# Side-chain replacements in a minibinder against CcmA

A phenylalanine, the only aromatic residue in a site made mostly of strands, marks the surface of interest on cell shape determination protein CcmA from Crocinitomicaceae. Computation, rather than measurement, supplies every structure here and decides whether each change helps, harms or maintains binding.

Target sequence: MFKGGNGKAAGPANSPDRLNRIVEGTSIKGDVKTDSNFRLDGTLEGTLDSTGKLVIGTTGKIVGEIVCANADIEGEIQGNIKVDGLLMIKSTAKIVGNIVAGKIGIETGAKFEGNCNMSNAPVEVTNNFVKEVEAENEEELVY

Starting minibinder, 77 residues: SLDVEFDKEGDRLLIIIEGPGTINSRQINALLALVPKNEGYRYDARRKRFIKLKNAPYKLSDKEAERYARETVRILQ

Predicted complex (target, then binder):
């Protein structure tokens, strides 16, 4: 039943391969493109392009360009970051460079040097009626 | 203009910033210093007012909310 290194001919479906993770001690120089979530605990010099969520662990480091849908950053980034939705900068993170994001969360303790541009705001400029809807969705002060 | 939510998750203080607009690291650090006083409130840039969120630990008076909104505007300039 258990296959012993002959290519997993008798094994079940490829269940453990659904996680894209680069462990500490691995270094990549080049470009990574994926349609899946990606966790980096090693080092990347180049470009990371994901349509999913990126997690950079406390030991992870990227030098270069990042594009992803959402991100949680605990490690180090030097370069440019574009996140379509939420970029969460955790307390251990160190980021130097420019950020473009829809929404940014930043914990105390994080070290950031650079500029952020929230150019992917969810609200259109021409839609003044939306402000009334947003007020209805948020709790007003009780009066 | 930037909306800013001031939050605490467990022992971690954070801000959440939403655009459109730009902000640099110096402004971010100034906003982070305000989190303990403004927990559970969101600065609404269109109204230039604080809006109480459901998780706010207590209700600010109208005068307090106006004062903190003015301080937030000053930082974002």

Initially, binder strand 2 forms backbone hydrogen bonds with target Ile104, Ile106 and Thr108, while strand 3 pairs with target Cys116 and Met118. Binder helix 1 rests against the target's phenylalanine, Phe112. All replacements are in the binder, and each design is made from and compared with the template, the best design so far.

## Glutamate 18 to phenylalanine

What does an aromatic ring do here in strand 2?

Result: The replacement is predicted to be neutral, and the template stays. Both side chains lie against target Lys103, although the pose shifts, so a negative charge seems dispensable here.

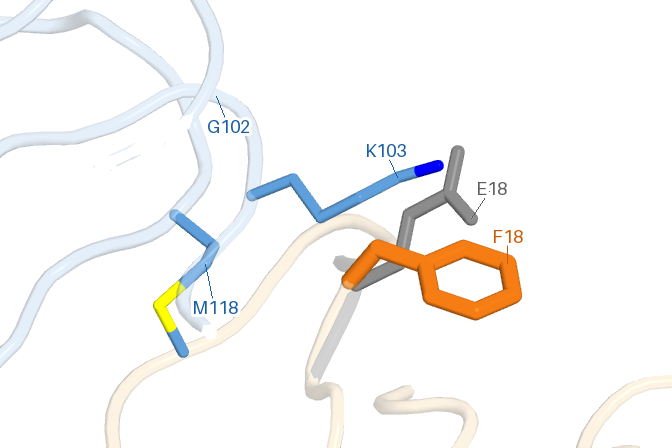
Glutamate 18 to phenylalanine near target Lys103, with the old side chain gray, the new one orange and target residues blue. Each close-up shows one of several predicted models, with close polar atoms joined by dashes; the text goes by what most predictions agree on, which may be fewer bonds.

## Lysine 52 to arginine

Does the choice of positive residue matter in strand 5?

Result: This design is predicted to bind better and becomes the template. Lys52 has no lasting target contact, whereas Arg52 forms a salt bridge with target Glu140 in a shifted pose. Arginine's longer reach and broad charged tip probably make that pairing easier.

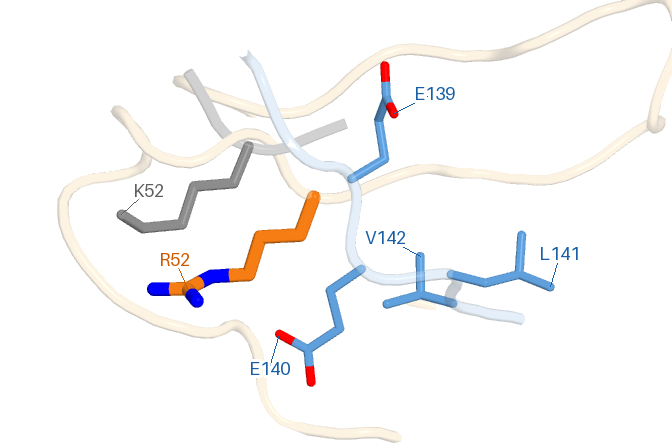
Lysine 52 to arginine, with target Glu139, Glu140, Leu141 and Val142.

## Glutamate 5 to asparagine, isoleucine 15 to tryptophan, glutamate 18 to valine, glutamate 66 to leucine

What follows from removing three acids and enlarging a strand 2 residue?

Result: The modelled interface deteriorates sharply, and the design is dropped. Trp15 keeps the backbone bond to target Ile106, Val18 still meets target Lys103, and position 5 remains unengaged. Leu66 gains contact with target Tyr143, and binder Gly19 bonds to target Gly102, but binder Leu13 loses a hydrogen bond to target Thr108 and binder Thr22 leaves target Asn117. Bulky tryptophan may disturb the fit, though no replacement is isolated.

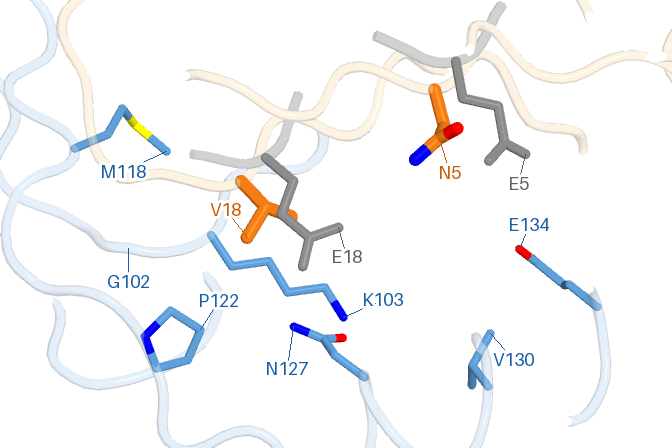
Glutamate 18 to valine and glutamate 5 to asparagine, with target residues including Lys103 and Glu134.

## Glycine 21 to glutamine

How does strand 3 respond to an added side chain?

Result: The design is predicted to bind far worse, so glycine stays. Gly21 makes a backbone hydrogen bond with target Met118, while Gln21 only grazes that strand. The binder shifts and its Thr22 loses target Asn117, though its Glu18 gains a salt bridge to target Lys103. Close strand pairing here probably leaves little room for a side chain.

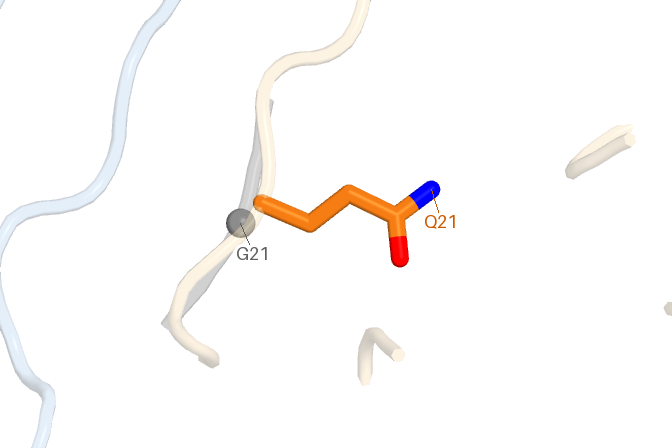
Glycine 21 to glutamine, with no target residue near enough to draw.

## Glycine 19 to leucine, tyrosine 41 to proline, arginine 49 to glutamate, lysine 54 to glutamate

What happens when loops and strands 4 and 5 change together?

Result: The combination is computed to be highly unfavorable and is discarded. In the template, Gly19 brushes target Gly102 and Met118, and the other three have no stable target contact. The new design cannot be placed reliably. Losing a flexible loop glycine or putting proline into strand 4 could upset the binder's fold.

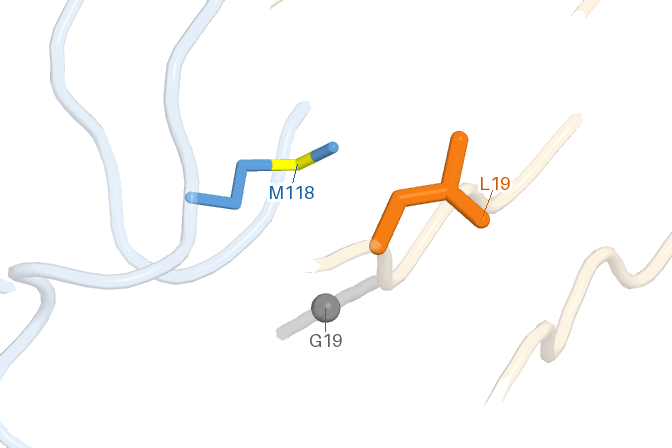
Glycine 19 to leucine, overlaid on the template's pose near target Met118.

## Arginine 52 to alanine

What is the effect of trimming this strand 5 side chain?

Result: Trimming is predicted to diminish binding, so Arg52 remains. Alanine cannot form the salt bridge with target Glu140, and the pose moves. This supports the inference that the charge pair underlies arginine's advantage.

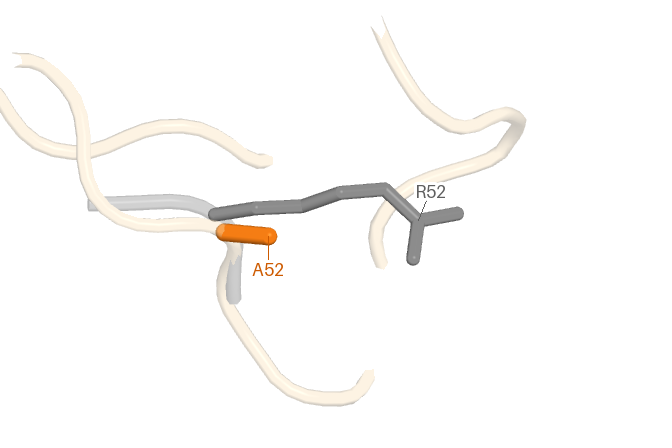
Arginine 52 to alanine, with no target residue in drawing range.

## Alanine 65 to aspartate

How does an extra acid in helix 2 fare?

Result: It is predicted to be deleterious and is not kept. The pose shifts, but neither residue steadily touches the target, so contacts do not explain the outcome. Aspartate's lower helix propensity is one possibility.

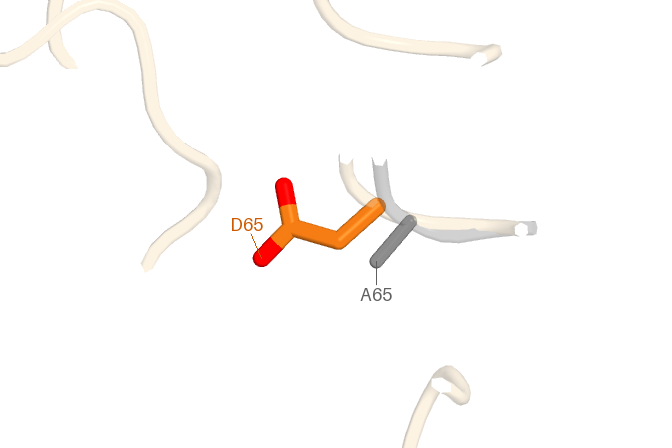
Alanine 65 to aspartate, with no target residue close enough to show.

## Glutamate 5 to phenylalanine

What comes of exchanging charge for a ring in strand 1?

Result: The modelled interface deteriorates, and the template stands. Neither side chain holds a target contact, but binder Ile17 loses its packing against target Met118 as the pose changes. The cost therefore appears indirect.

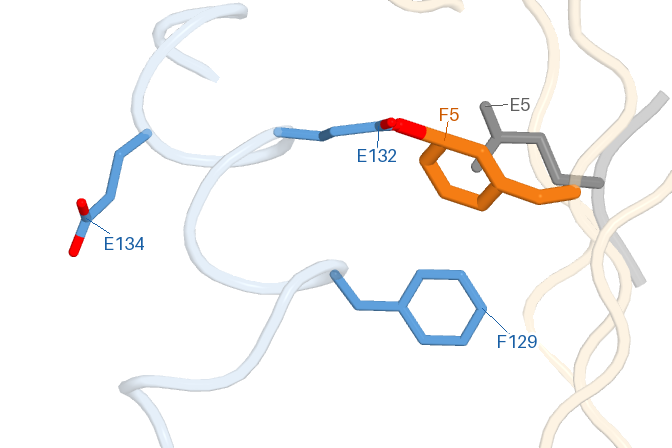
Glutamate 5 to phenylalanine, with target Phe129, Glu132 and Glu134.

## Leucine 13 to lysine, isoleucine 16 to histidine, leucine 60 to glycine, aspartate 62 to arginine

How does a more polar strand 2 fare alongside loop and helix 2 changes?

Result: This design is predicted to bind worse and is set aside. Lys13 retains only part of leucine's backbone bonding to target Thr108. In the shifted pose, His16 keeps target Lys103 and adds target Gly105, while positions 60 and 62 remain unengaged. The lost bond may matter, but the replacements cannot be separated.

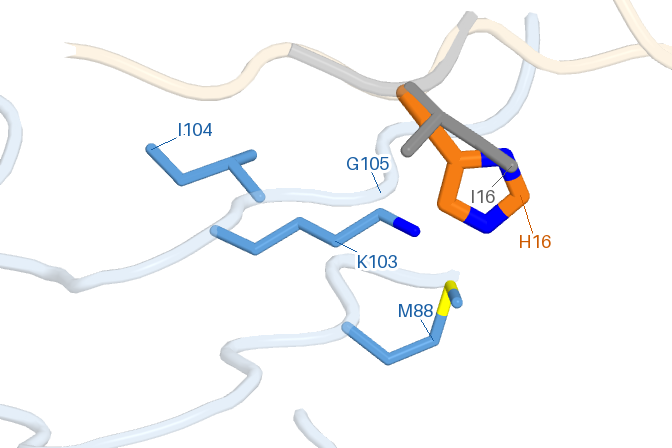
Isoleucine 16 to histidine, with target Met88, Lys103, Ile104 and Gly105.

## Leucine 32 to isoleucine

Does side-chain branching matter in helix 1?

Result: The replacement is computed to be unfavorable, so leucine stays. Leu32 touches target Ile106 and Thr108, whereas Ile32, in an altered pose, reaches only the threonine. Branching nearer the backbone probably spoils the hydrophobic fit despite the equal size.

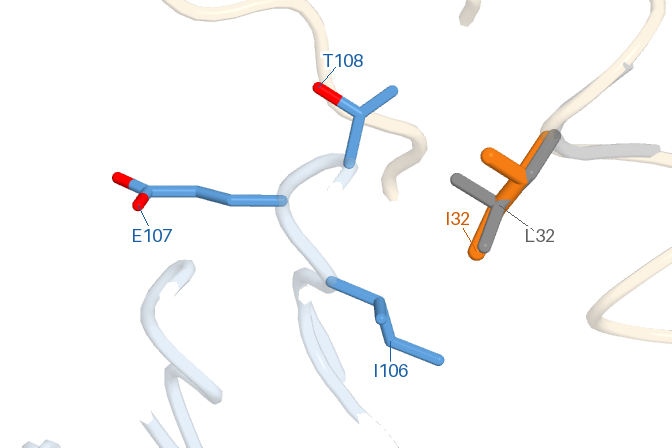
Leucine 32 to isoleucine, with target Ile106, Glu107 and Thr108.

## Glycine 19 to aspartate, proline 20 to aspartate, threonine 22 to serine, tyrosine 41 to phenylalanine

What does an acidic loop do alongside two conservative strand replacements?

Result: Together they are predicted to diminish binding greatly, and none is kept. Template Gly19 and Pro20 lightly touch target Met118, and Thr22 meets target Asn117, but the new design has no dependable pose. Glycine and proline may shape the turn between binder strands 2 and 3.

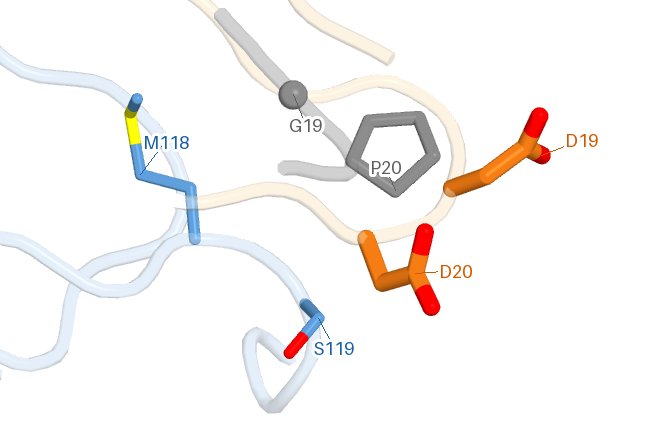
Glycine 19 to aspartate and proline 20 to aspartate, overlaid on the template's pose near target Met118 and Ser119.

## Glutamate 66 to glutamine

What changes when an acid in helix 2 becomes an amide?

Result: Predicted binding is about the same, and the template is retained. Unlike glutamate, Gln66 settles against target Tyr143 as the pose shifts. An added contact evidently need not bring an advantage.

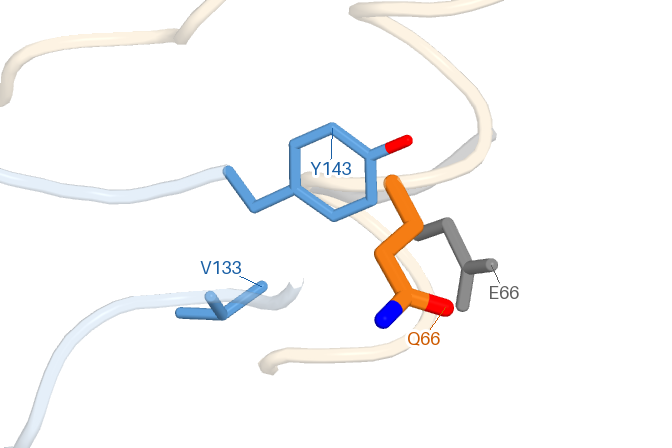
Glutamate 66 to glutamine, with target Val133 and Tyr143.

## Leucine 2 to tyrosine, glutamate 5 to asparagine, isoleucine 15 to asparagine, arginine 52 to tyrosine

How do two tyrosines and two asparagines affect the design?

Result: They are predicted to be strongly deleterious and are not adopted. In the template, Leu2 touches target Met118, Ile15 pairs with target Ile106, and Arg52 bridges to target Glu140. No trustworthy pose emerges afterward. Removing the arginine and making strand 2 more polar may both contribute.

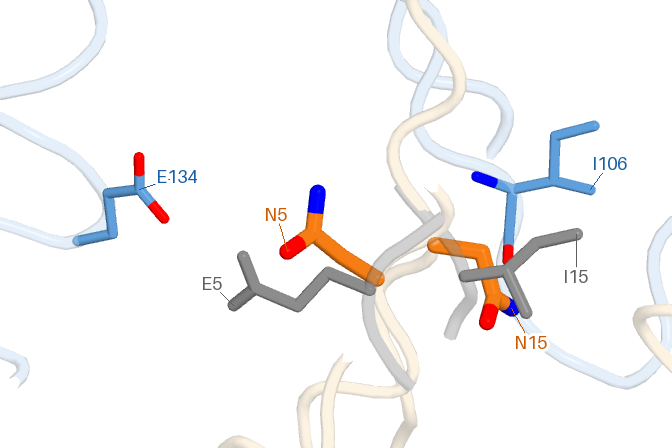
Isoleucine 15 to asparagine and glutamate 5 to asparagine, overlaid on the template's pose with target Ile106 and Glu134.

## Arginine 12 to lysine, leucine 13 to proline, alanine 33 to glutamate, glutamate 39 to leucine

What happens when the start of strand 2 changes along with helix 1 and a loop?

Result: The combination is predicted to boost binding, and all four replacements enter the template. In the outgoing template, Arg12 only rests against target Glu107. With the pose shifted, Lys12 keeps that contact and also touches and hydrogen-bonds to target Ser91. Pro13 preserves the backbone bonding to target Thr108 and adds packing there, while positions 33 and 39 remain unengaged. Proline's compact ring may suit this strand end, but no single replacement can take the credit.

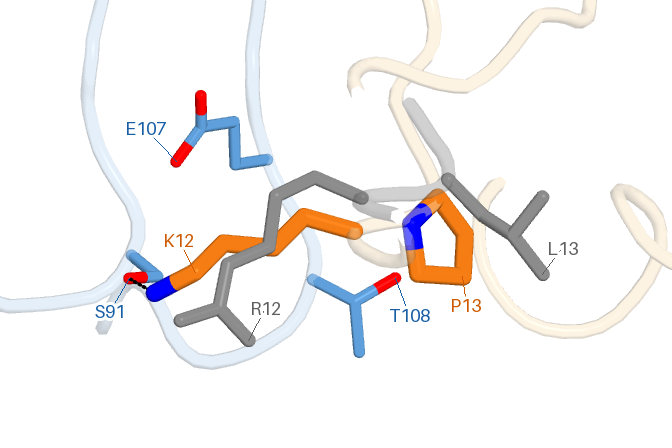
Leucine 13 to proline and arginine 12 to lysine, with target Ser91, Glu107 and Thr108.

## Isoleucine 28 to aspartate

How does helix 1 respond to a charge here?

Result: The design is predicted to bind far worse, so isoleucine stays. Ile28 nestles against target Ile106 and Phe112, whereas the aspartate design yields no reliable pose. Burying a carboxylate against these hydrophobic side chains is probably costly.

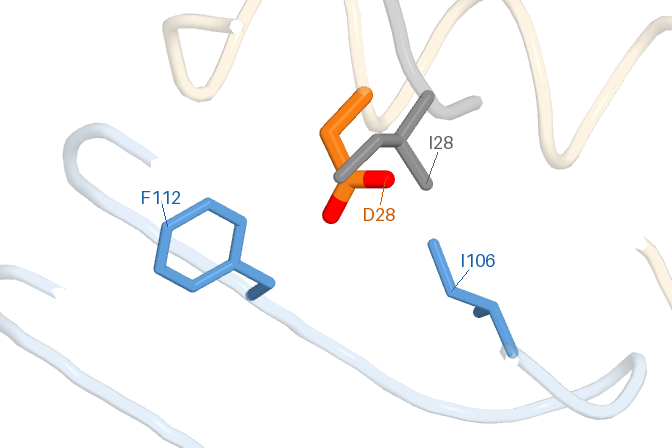
Isoleucine 28 to aspartate, with target Ile106 and Phe112.

## Proline 13 to lysine, isoleucine 17 to glutamate, serine 25 to alanine, leucine 32 to isoleucine

What do charges in strand 2 do alongside modest changes in helix 1?

Result: The set is computed to be very unfavorable, leaving the template unchanged. Beforehand, Pro13, Ile17, Ser25 and Leu32 engage target Thr108, Met118, Gly114 and Ile106, respectively, and afterward the binder's placement is uncertain. Ile32 is already predicted to be deleterious alone on an earlier template. Charge beside the target methionine and loss of serine's hydrogen-bonding hydroxyl may add to that.

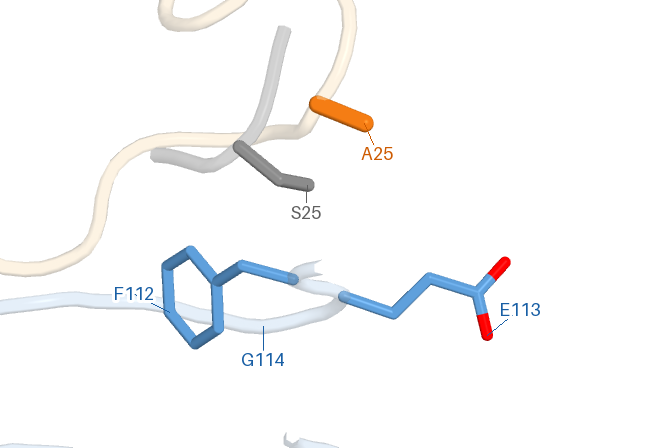
Serine 25 to alanine, overlaid on the template's pose with target Phe112, Glu113 and Gly114.

## Threonine 22 to serine

Does this methyl group in strand 3 matter?

Result: Its removal is predicted to be neutral, and the template keeps threonine. Both residues lie against target Asn117, suggesting that the methyl contributes little.

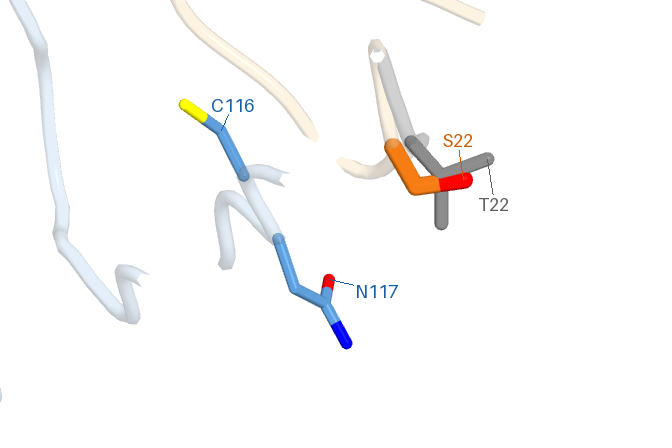
Threonine 22 to serine, with target Cys116 and Asn117.

## Proline 13 to valine, glutamate 18 to aspartate, threonine 22 to aspartate, isoleucine 23 to phenylalanine

What follows from altering strands 2 and 3 together?

Result: The modelled interface deteriorates, and the design is not kept. Val13 and Asp18 preserve the contacts with target Thr108 and Lys103, and Asp22 trades packing for a hydrogen bond to target Asn117. Phe23 keeps its backbone bond to target Cys116, but its packing moves from that cysteine to target Met118. Binder Leu2 loses that methionine, while binder Ile15 gains packing against target Ile106. The larger ring may crowd this region, though it is not tested alone.

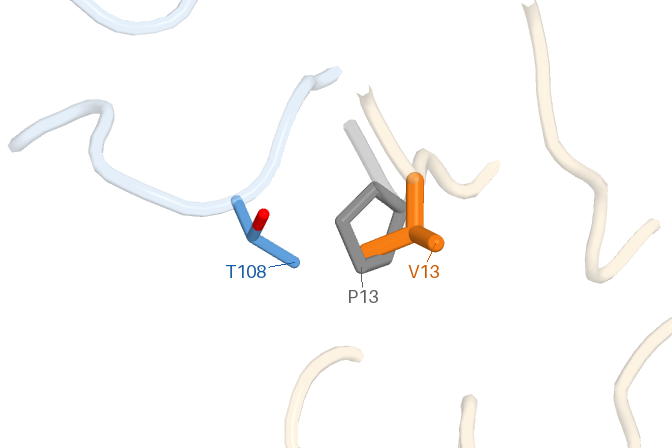
Proline 13 to valine, with target Thr108.

## What the target wants from a binder

The best design overall combines lysine 52 to arginine with arginine 12 to lysine, leucine 13 to proline, alanine 33 to glutamate and glutamate 39 to leucine. It is predicted to bind better than the starting design, and its interface is modelled with confidence.

Final sequence: SLDVEFDKEGDKPLIIIEGPGTINSRQINALLELVPKNLGYRYDARRKRFIRLKNAPYKLSDKEAERYARETVRILQ

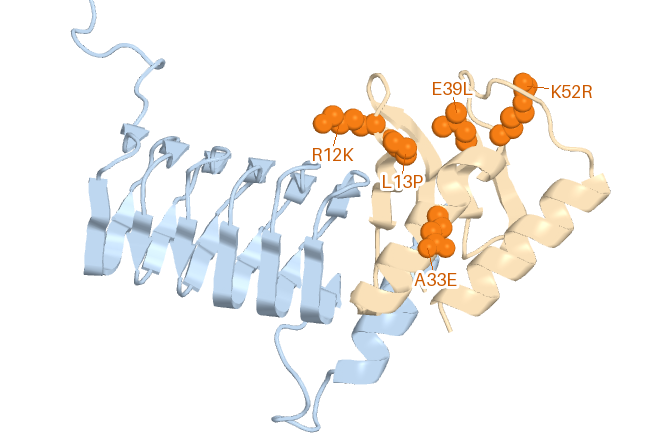
The final complex, with the target pale blue, the binder pale orange and side chains that differ from the start as orange spheres.

The predictions favor backbone pairing along two stretches of the target: binder positions 13, 15 and 17 with target Thr108, Ile106 and Ile104, and positions 21, 23 and 25 with target Met118, Cys116 and Gly114. They favor glycine at 21 and well-fitted aliphatic side chains in helix 1, with Ile28 against target Ile106 and Phe112, and Leu32 against that same isoleucine. Arginine is preferred at 52, apparently for target Glu140. Binder Lys12 and Pro13 are favored as part of a group, while position 18 tolerates phenylalanine, 22 serine and 66 glutamine.

The predictions argue against an acid at 28, a large side chain at 21 and isoleucine at 32. Less certainly, because the evidence comes from combined replacements, they discourage polar residues at 15 and 17, bulky rings at 15 and 23, and changes to the binder's Gly19–Pro20 turn. They also disfavor phenylalanine at 5 and aspartate at 65, so even positions without a lasting target contact need care.